Client: Here is my starting design, a 78-residue minibinder: MGFPAYRIYFPLSISKEKVKKRLEALAKKRGAFVIPLKQRGNRSAINIMPSNFELTEEHVREVLKEFPNIEIEKIPIP

Its target is an anti-sigma factor antagonist from Amycolatopsis: MSQPPGSLKLETTWPQDGLAVVVVGGDLDMLTAPRLRGVLDELLARSPKAIVVDLTSVEFLGSAGLAALMRAHEQAGDVRLRIVAPAREVHRAFTVTGLDEVLALYPTREAALTAV

This is the structural model for those sequences.
């Protein structure tokens, strides 16, 4: 595949002690979702208070991306996993699968940050 | 296109915990997540969301075959 490795952008920041924000851009599919999984596994190993996964700039969210988020949810223990999923096609992926009934979804990063 | 989820509907007379445990065993074997849902009208609902292409609708039907009045809806995911 000549394109996909550059189609996902991930940036992790720590705006507060114990609060990580992962900003995700581009495509979350079978080729790229493993990179997000690796970042989330690494963050969870540090036992933060919360992880905010910001999907605002995601162009495509497929089943592999949803699976990566669910895996992180199941491994979170006491870590609070919060997902920024704006009301768009990306948010729809959560509602059709019922993940909106399991995951903590927020329309904006500000909402997710103030909830922690 | 990705791998679909399966939504299982069943009467409230059937133990949701029993159905959930059967689906959890399948999920562990084949790679999936079991997502209990809020009640849908007068029925219980649970999704099973595969993490890969190995889990099929037939696998779901087989582990639930002893329960009456099960309905399975295939939910395509992009």
């Amino acid at each position: 595949m000549s394109q996909p490795p550059g189609s996902l952008k991930l940036e992790t920041t720590w705006p507060q002690d114990g609060l990580a924000v992962v900003v995700v851009g581009g495509d979350l599919d079978m080729l790229t979702a493993p990179r997000l999984r690796g970042v989330l596994d690494e963050l969870l190993a540090r036992s933060p208070k919360a992880i905010v996964v910001d999907l605002t700039s995601v162009e495509f969210l497929g089943s592999a991306g949803l699976a990566a988020l669910m895996r992180a949810h199941e491994q979170a223990g006491d870590v609070r996993l919060r997902i920024v999923a704006p009301a768009r096609e990306v948010h729809r992926a959560f509602t059709v699968t019922g993940l909106d009934e399991v995951l903590a979804l927020y329309p904006t990063r500000e909402a997710a940050l103030t909830a922690v | 296109m990705g791998f679909p989820a399966y939504r299982i509907y069943f009467p409230l007379s059937i133990s949701k915990e029993k159905v959930k445990k059967r689906l959890e065993a399948l999920a562990k074997k084949r790679g999936a997540f079991v997502i209990p849902l809020k009640q849908r009208g007068n029925r219980s609902a649970i999704n099973i969301m595969p993490s890969n292409f190995e889990l099929t609708e037939e696998h779901v039907r087989e582990v639930l075959k002893e329960f009456p009045n099960i309905e399975i809806e295939k939910i395509p995911i992009p």

How does it sit?

Consultant: Every structure and outcome here is a prediction; none comes from a binding measurement. The binder lays its strands against the target's helices. Binder F33, I35 and M49 cover a largely hydrophobic patch including target M70 and L99, while binder R7 and N47 hydrogen-bond to the backbone of target V96 and T97. On one side, binder F3 and P78 meet target S63; on the other, the loop carrying L37, K38 and R40 meets target E101.

Client: Taking that as the baseline, what does the substitution G2Q do to affinity?

Consultant: Predicted affinity falls. The loop glycine only grazes target S63, whereas glutamine rests on target G62. Meanwhile, binder F33 trades target R71 and E74 for L66, which binder M49 loses. Glycine's flexibility may help the binder settle.

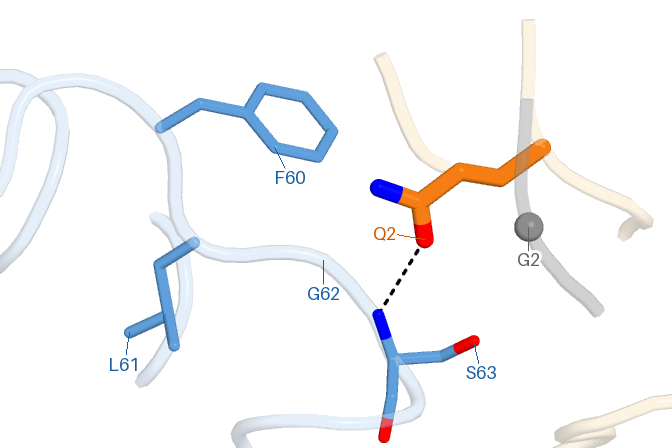
G2Q near target G62 and S63, with the old side chain gray, the new one orange and target residues blue. These views use one predicted model apiece and draw its polar contacts as dashes; the discussion ignores those that don't recur across predictions.

Client: True or false: F33L/M49Y would favor binding.

Consultant: False; predicted binding drops sharply. Both original strand residues touch target M70, with F33 extending to E74 and M49 to L99. The variant cannot be placed reliably. Shrinking one side chain while adding a bulky, polar-tipped neighbor may spoil the fit, but their effects can't be separated.

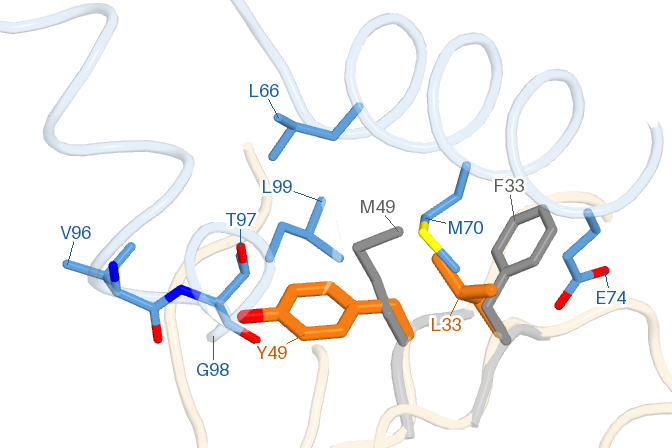
F33L/M49Y laid onto the earlier pose, near target L66, M70 and L99.

Client: Is F3L/L37A worth it?

Consultant: Not for binding; no change is expected. Leucine at 3 keeps the backbone hydrogen bond to target S63 but loses the packing there. Alanine at 37 lets go of target G98 and E101, and binder K38 and R40 lose their polar links to E101. These losses don't explain the level result.

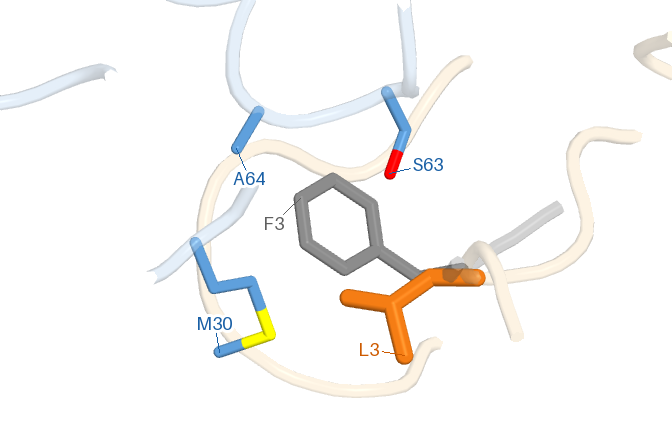
F3L beside target M30, S63 and A64.

Client: How would binding shift with L37N?

Consultant: It would probably strengthen, so this becomes the baseline. Leucine lies against target G98 and E101; asparagine finds no lasting partner, and the K38 hydrogen bond and R40 salt bridge to E101 disappear. The contacts don't account for the gain, though a polar side chain may suit this loop beside an acidic residue.

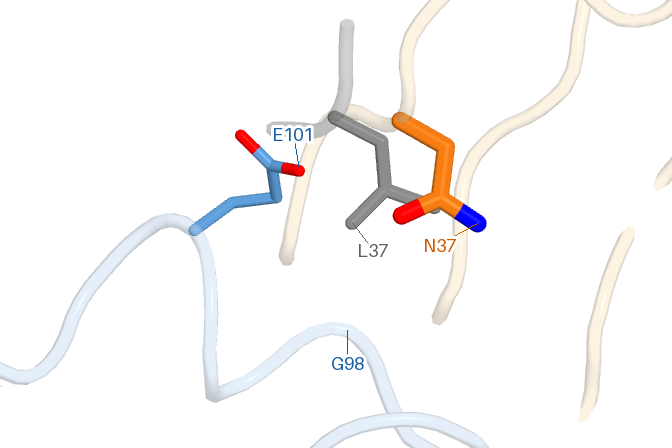
L37N near target G98 and E101.

Client: How does P50G/I77V alter the interaction?

Consultant: The predicted interaction is enhanced, and both substitutions carry forward. Neither proline nor glycine at strand position 50 holds the target. The shorter valine at 77 keeps target S63 and T97 but gives up L66. Binder N37 and K38 now hydrogen-bond to target E101, suggesting a subtle reseating that could stem from either substitution.

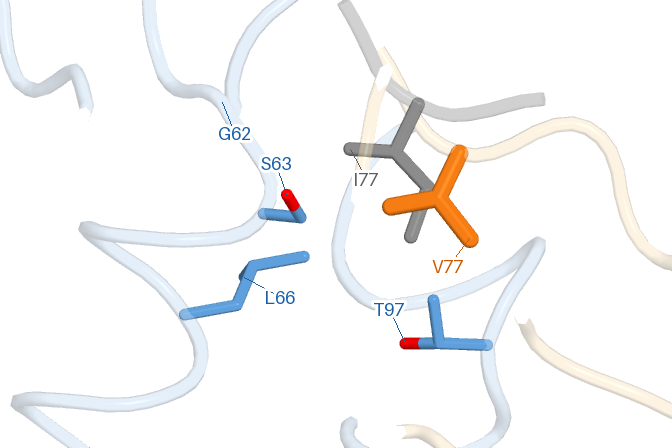
I77V among target S63, L66 and T97.

Client: After M49L, how well does it bind?

Consultant: Probably about as well as before, so methionine stays. Leucine retains target T97 and L99 but no longer reaches L66. Another nonpolar side chain of similar size seems adequate on this strand.

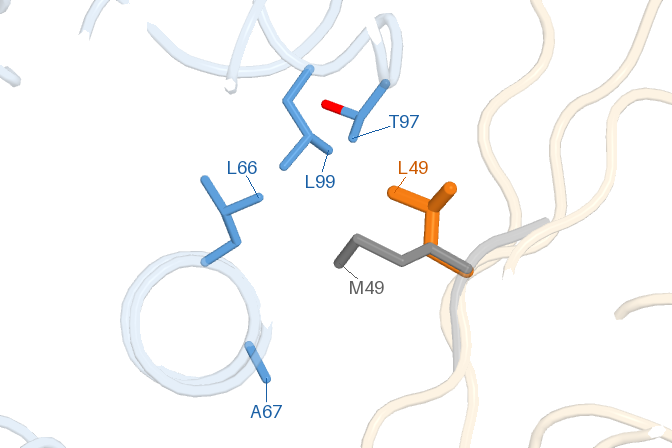
M49L facing target L66, T97 and L99.

Client: Describe the affinity change from P36R/N47Y.

Consultant: Predicted affinity falls steeply. Arginine at 36, like proline, only brushes target E101. Tyrosine at 47 leans on target T97, replacing asparagine's hydrogen bond to that backbone. The ring may be too bulky, or losing proline may reshape the strand's end.

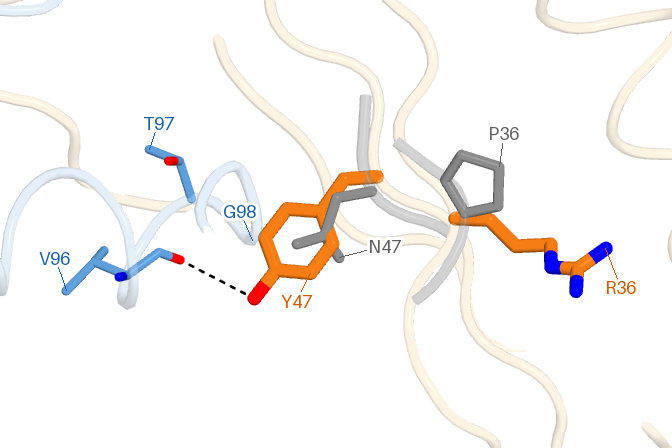
N47Y and P36R, with target V96, T97 and G98.

Client: True or false: F3L alone would favor binding.

Consultant: False; it is predicted to disfavor binding. In this baseline the ring spans target M30, S63, A64 and A67. Leucine keeps the backbone hydrogen bond but loses both alanines, and binder M49 slips off target T97 and L99. Such small target side chains probably leave a surface best covered by a broad ring.

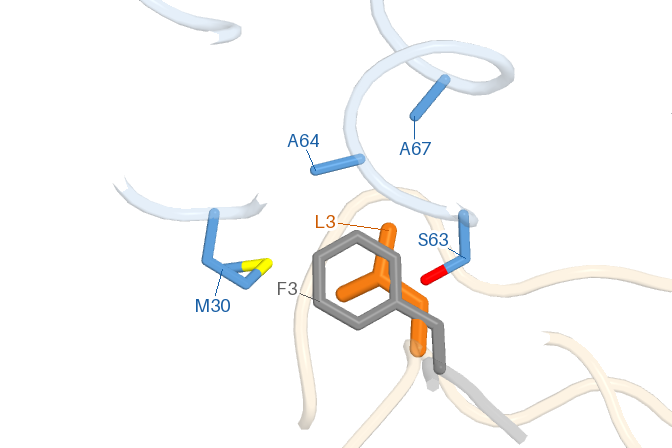
F3L against target M30, S63, A64 and A67.

Client: Is F33N worthwhile?

Consultant: Probably not; binding is predicted to fall. Asparagine keeps target M70 and hydrogen-bonds to E74, but gives up A67 and R71. An exposed hydrogen bond, competing with water, probably can't repay the lost nonpolar coverage of this helix.

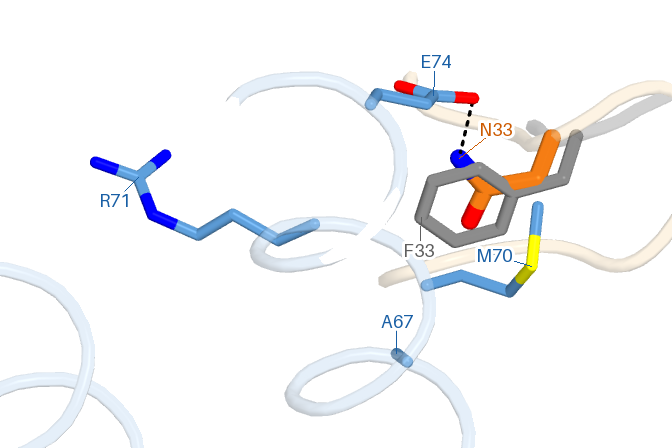
F33N beside target A67, M70, R71 and E74.

Client: How would binding shift with F3I?

Consultant: It would likely weaken considerably. Isoleucine holds target S63 and A64 but misses M30 and A67, and binder N37 releases target E101. Branching close to the backbone may make it a poorer stand-in for the ring than leucine.

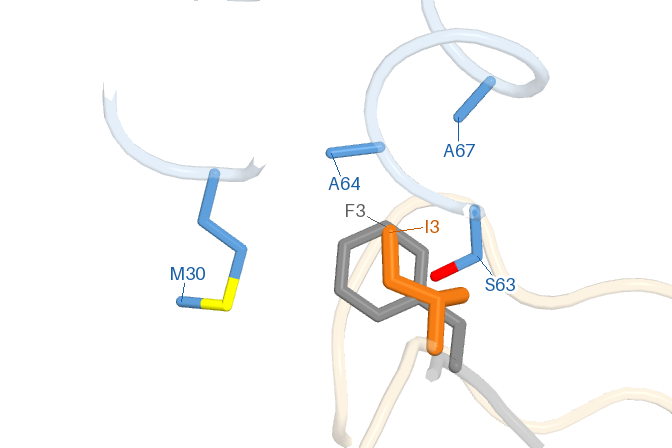
F3I near target M30, S63, A64 and A67.

Client: What does I35L/I75F do to the interaction?

Consultant: It leaves the predicted strength unaltered. Strand residue 35 keeps target L99 and trades G98 for T97, while loop residue 75 moves from target V96 to T97. Binder S51 gains a hydrogen bond to target R71 as N37 and K38 lose theirs to E101, so the changes may cancel. The baseline stands.

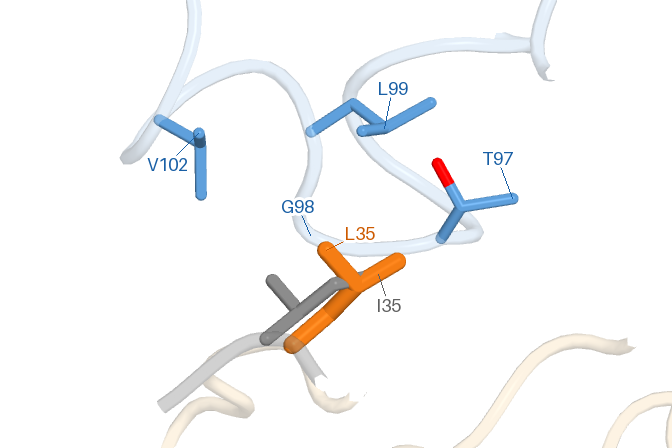
I35L among target T97, G98, L99 and V102.

Client: After N47I, how well does it bind?

Consultant: Probably as well as the baseline, which stays. Isoleucine swaps the hydrogen bond to target T97's backbone for nonpolar contact with that residue. The bond appears dispensable, so its loss alone is unlikely to explain P36R/N47Y.

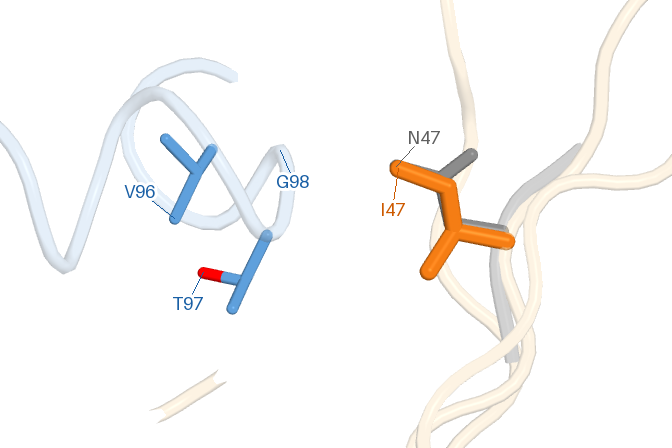
N47I beside target V96, T97 and G98.

Client: What happens to affinity with K38R/S51V?

Consultant: Predicted affinity holds steady, and neither is kept. Arginine preserves lysine's contact with target E101, including a backbone hydrogen bond that needs no particular side chain. Valine at 51 settles on target A67, which serine only skims, but binder N37 loses E101, perhaps offsetting that.

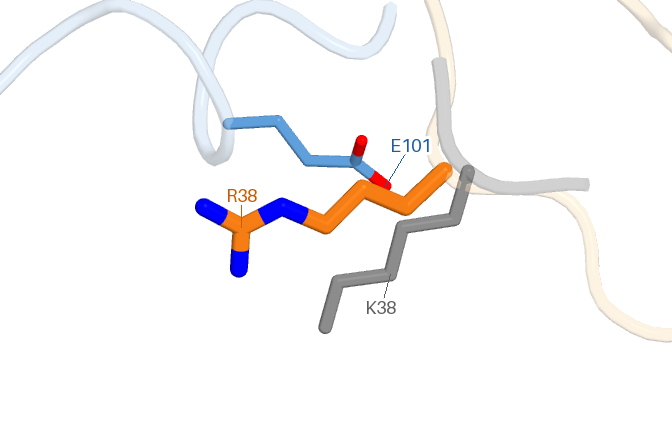
K38R next to target E101.

Client: True or false: F3L/N37L would favor binding.

Consultant: False; weaker binding is expected. Leucine at 3 loses target M30, A64 and A67. Leucine at 37 touches target G98 and E101 but cannot make asparagine's side-chain hydrogen bond. F3L alone already lowers predicted binding, so N37L's share is unclear.

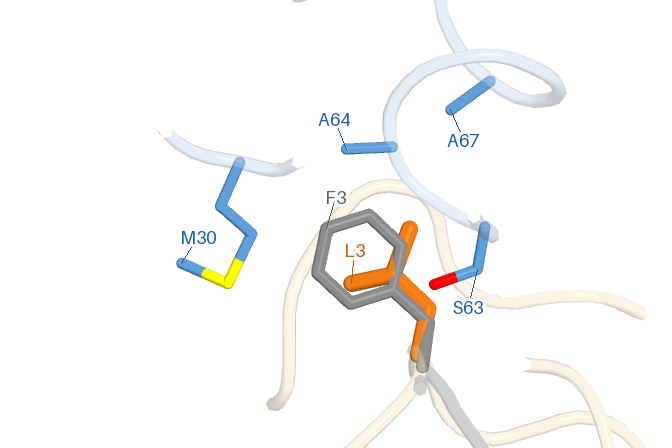
F3L with target M30, S63, A64 and A67.

Client: Is R7L/F33K worth making?

Consultant: Probably not; a large drop is predicted, with no dependable bound arrangement. Leucine can't supply the hydrogen bond from strand residue R7 to target V96's backbone. Lysine would put a charge where the ring covers target M70, close to the positive R71. Either could be responsible.

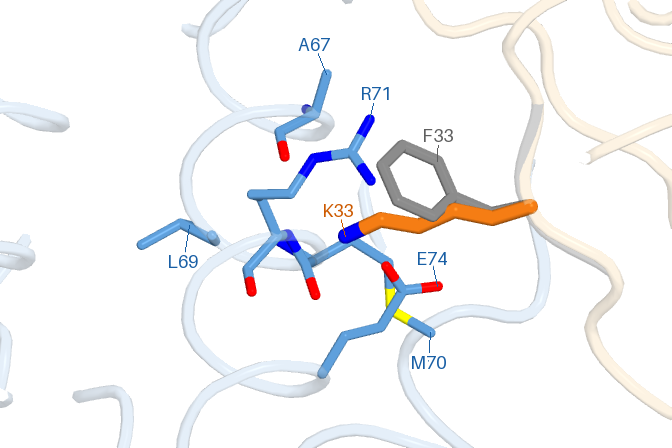
R7L/F33K laid onto the earlier pose, showing F33K near target M70, R71 and E74.

Client: How would binding shift with F33L/P78E?

Consultant: It would probably not shift, so the baseline remains. Leucine keeps target A67 and M70 while losing R71 and E74. The terminal glutamate still touches target F60 but lacks proline's backbone hydrogen bond to S63. F33L is tolerated in this pairing, which casts suspicion on M49Y in the earlier one.

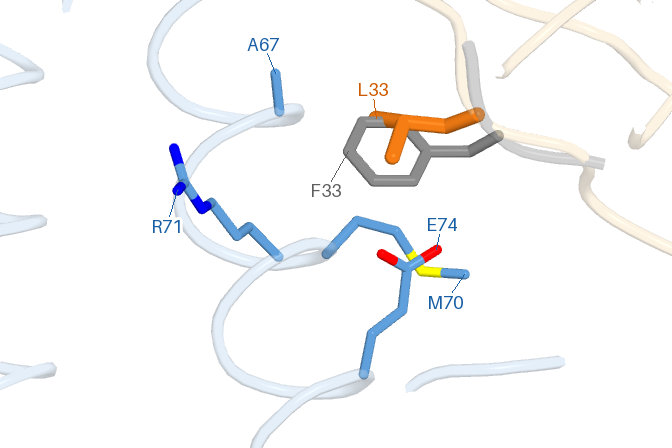
F33L along target A67, M70, R71 and E74.

Client: How does N37D alter the interaction?

Consultant: Its predicted strength is unchanged, and asparagine stays. Aspartate loses target E101, as does binder K38, plausibly because the like charges repel. That this costs little suggests the E101 contacts are secondary.

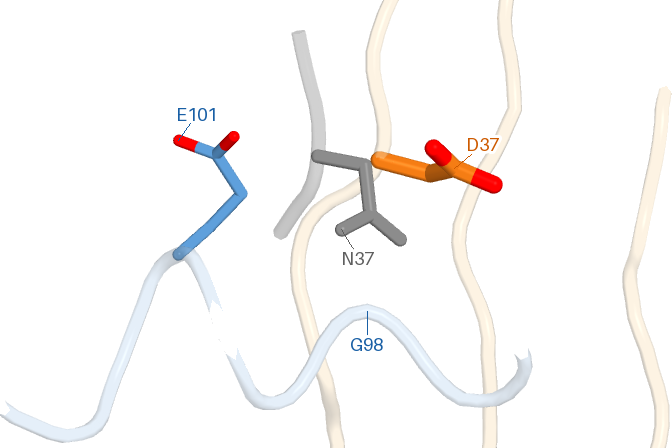
N37D near target G98 and E101.

Client: After F33M, how well does it bind?

Consultant: Probably less well than before. Methionine covers target A67 and M70 but not R71 or E74, and binder M49 loses target L99. Leucine loses the same contacts in F33L/P78E without a net cost, so reach isn't the whole explanation; methionine's flexibility may matter.

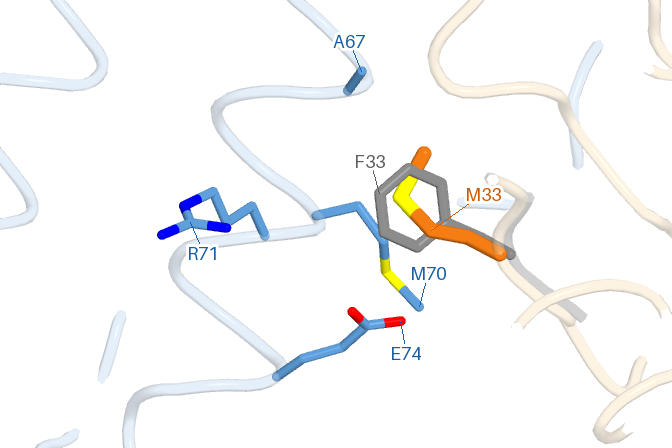
F33M against target A67, M70, R71 and E74.

Client: Describe the affinity change from A45V.

Consultant: Predicted affinity rises, and the substitution is kept. Neither residue has a lasting target contact. Elsewhere, binder I35 gains target V102 and binder I75 gains target T97, while N37's hydrogen bond to E101 goes. Valine favors strands, so it may act indirectly by firming the binder's sheet.

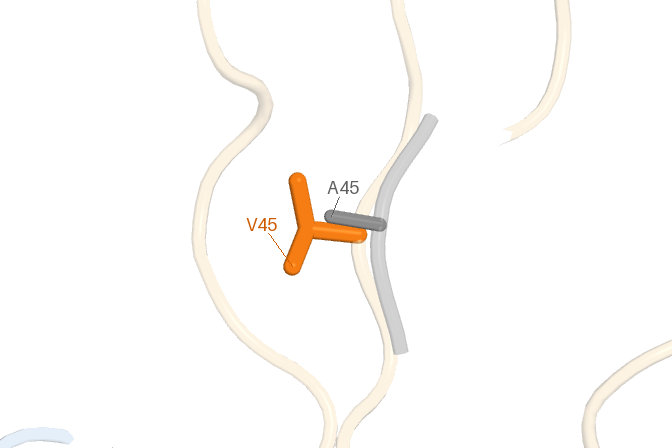
A45V, with no target residue close enough to draw.

Client: Which design is best overall?

Consultant: The one carrying L37N/A45V/P50G/I77V, predicted to bind far better than the start, with a confidently modelled interface: MGFPAYRIYFPLSISKEKVKKRLEALAKKRGAFVIPNKQRGNRSVINIMGSNFELTEEHVREVLKEFPNIEIEKIPVP

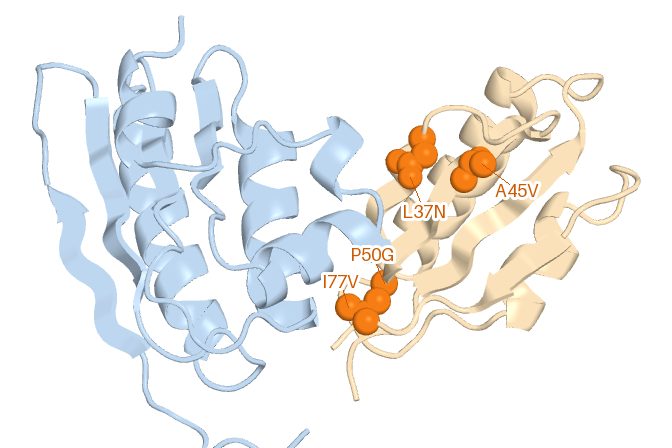
The final complex, target pale blue and binder pale orange, with side chains that differ from the start as orange spheres.

Client: So what does this target want from a binder?

Consultant: The predictions favor broad nonpolar coverage edged by hydrogen bonds. Phenylalanine suits binder position 3, over target M30, S63 and A64, and position 33, over target A67, M70, R71 and E74. Medium-sized hydrophobic side chains suit 35 and 49, around target L66, T97 and L99. Binder R7 and N47 bond to the backbone of target V96 and T97, though isoleucine also serves at 47 and R7 is never changed alone.

They also favor asparagine over leucine at 37, valine at 45 behind the interface, and G50 with V77 as a pair. They argue against glutamine at 2, leucine or isoleucine at 3, and asparagine or methionine at 33. Tyrosine at 47 or 49 and lysine at 33 are suspect too, although each appears only alongside another substitution.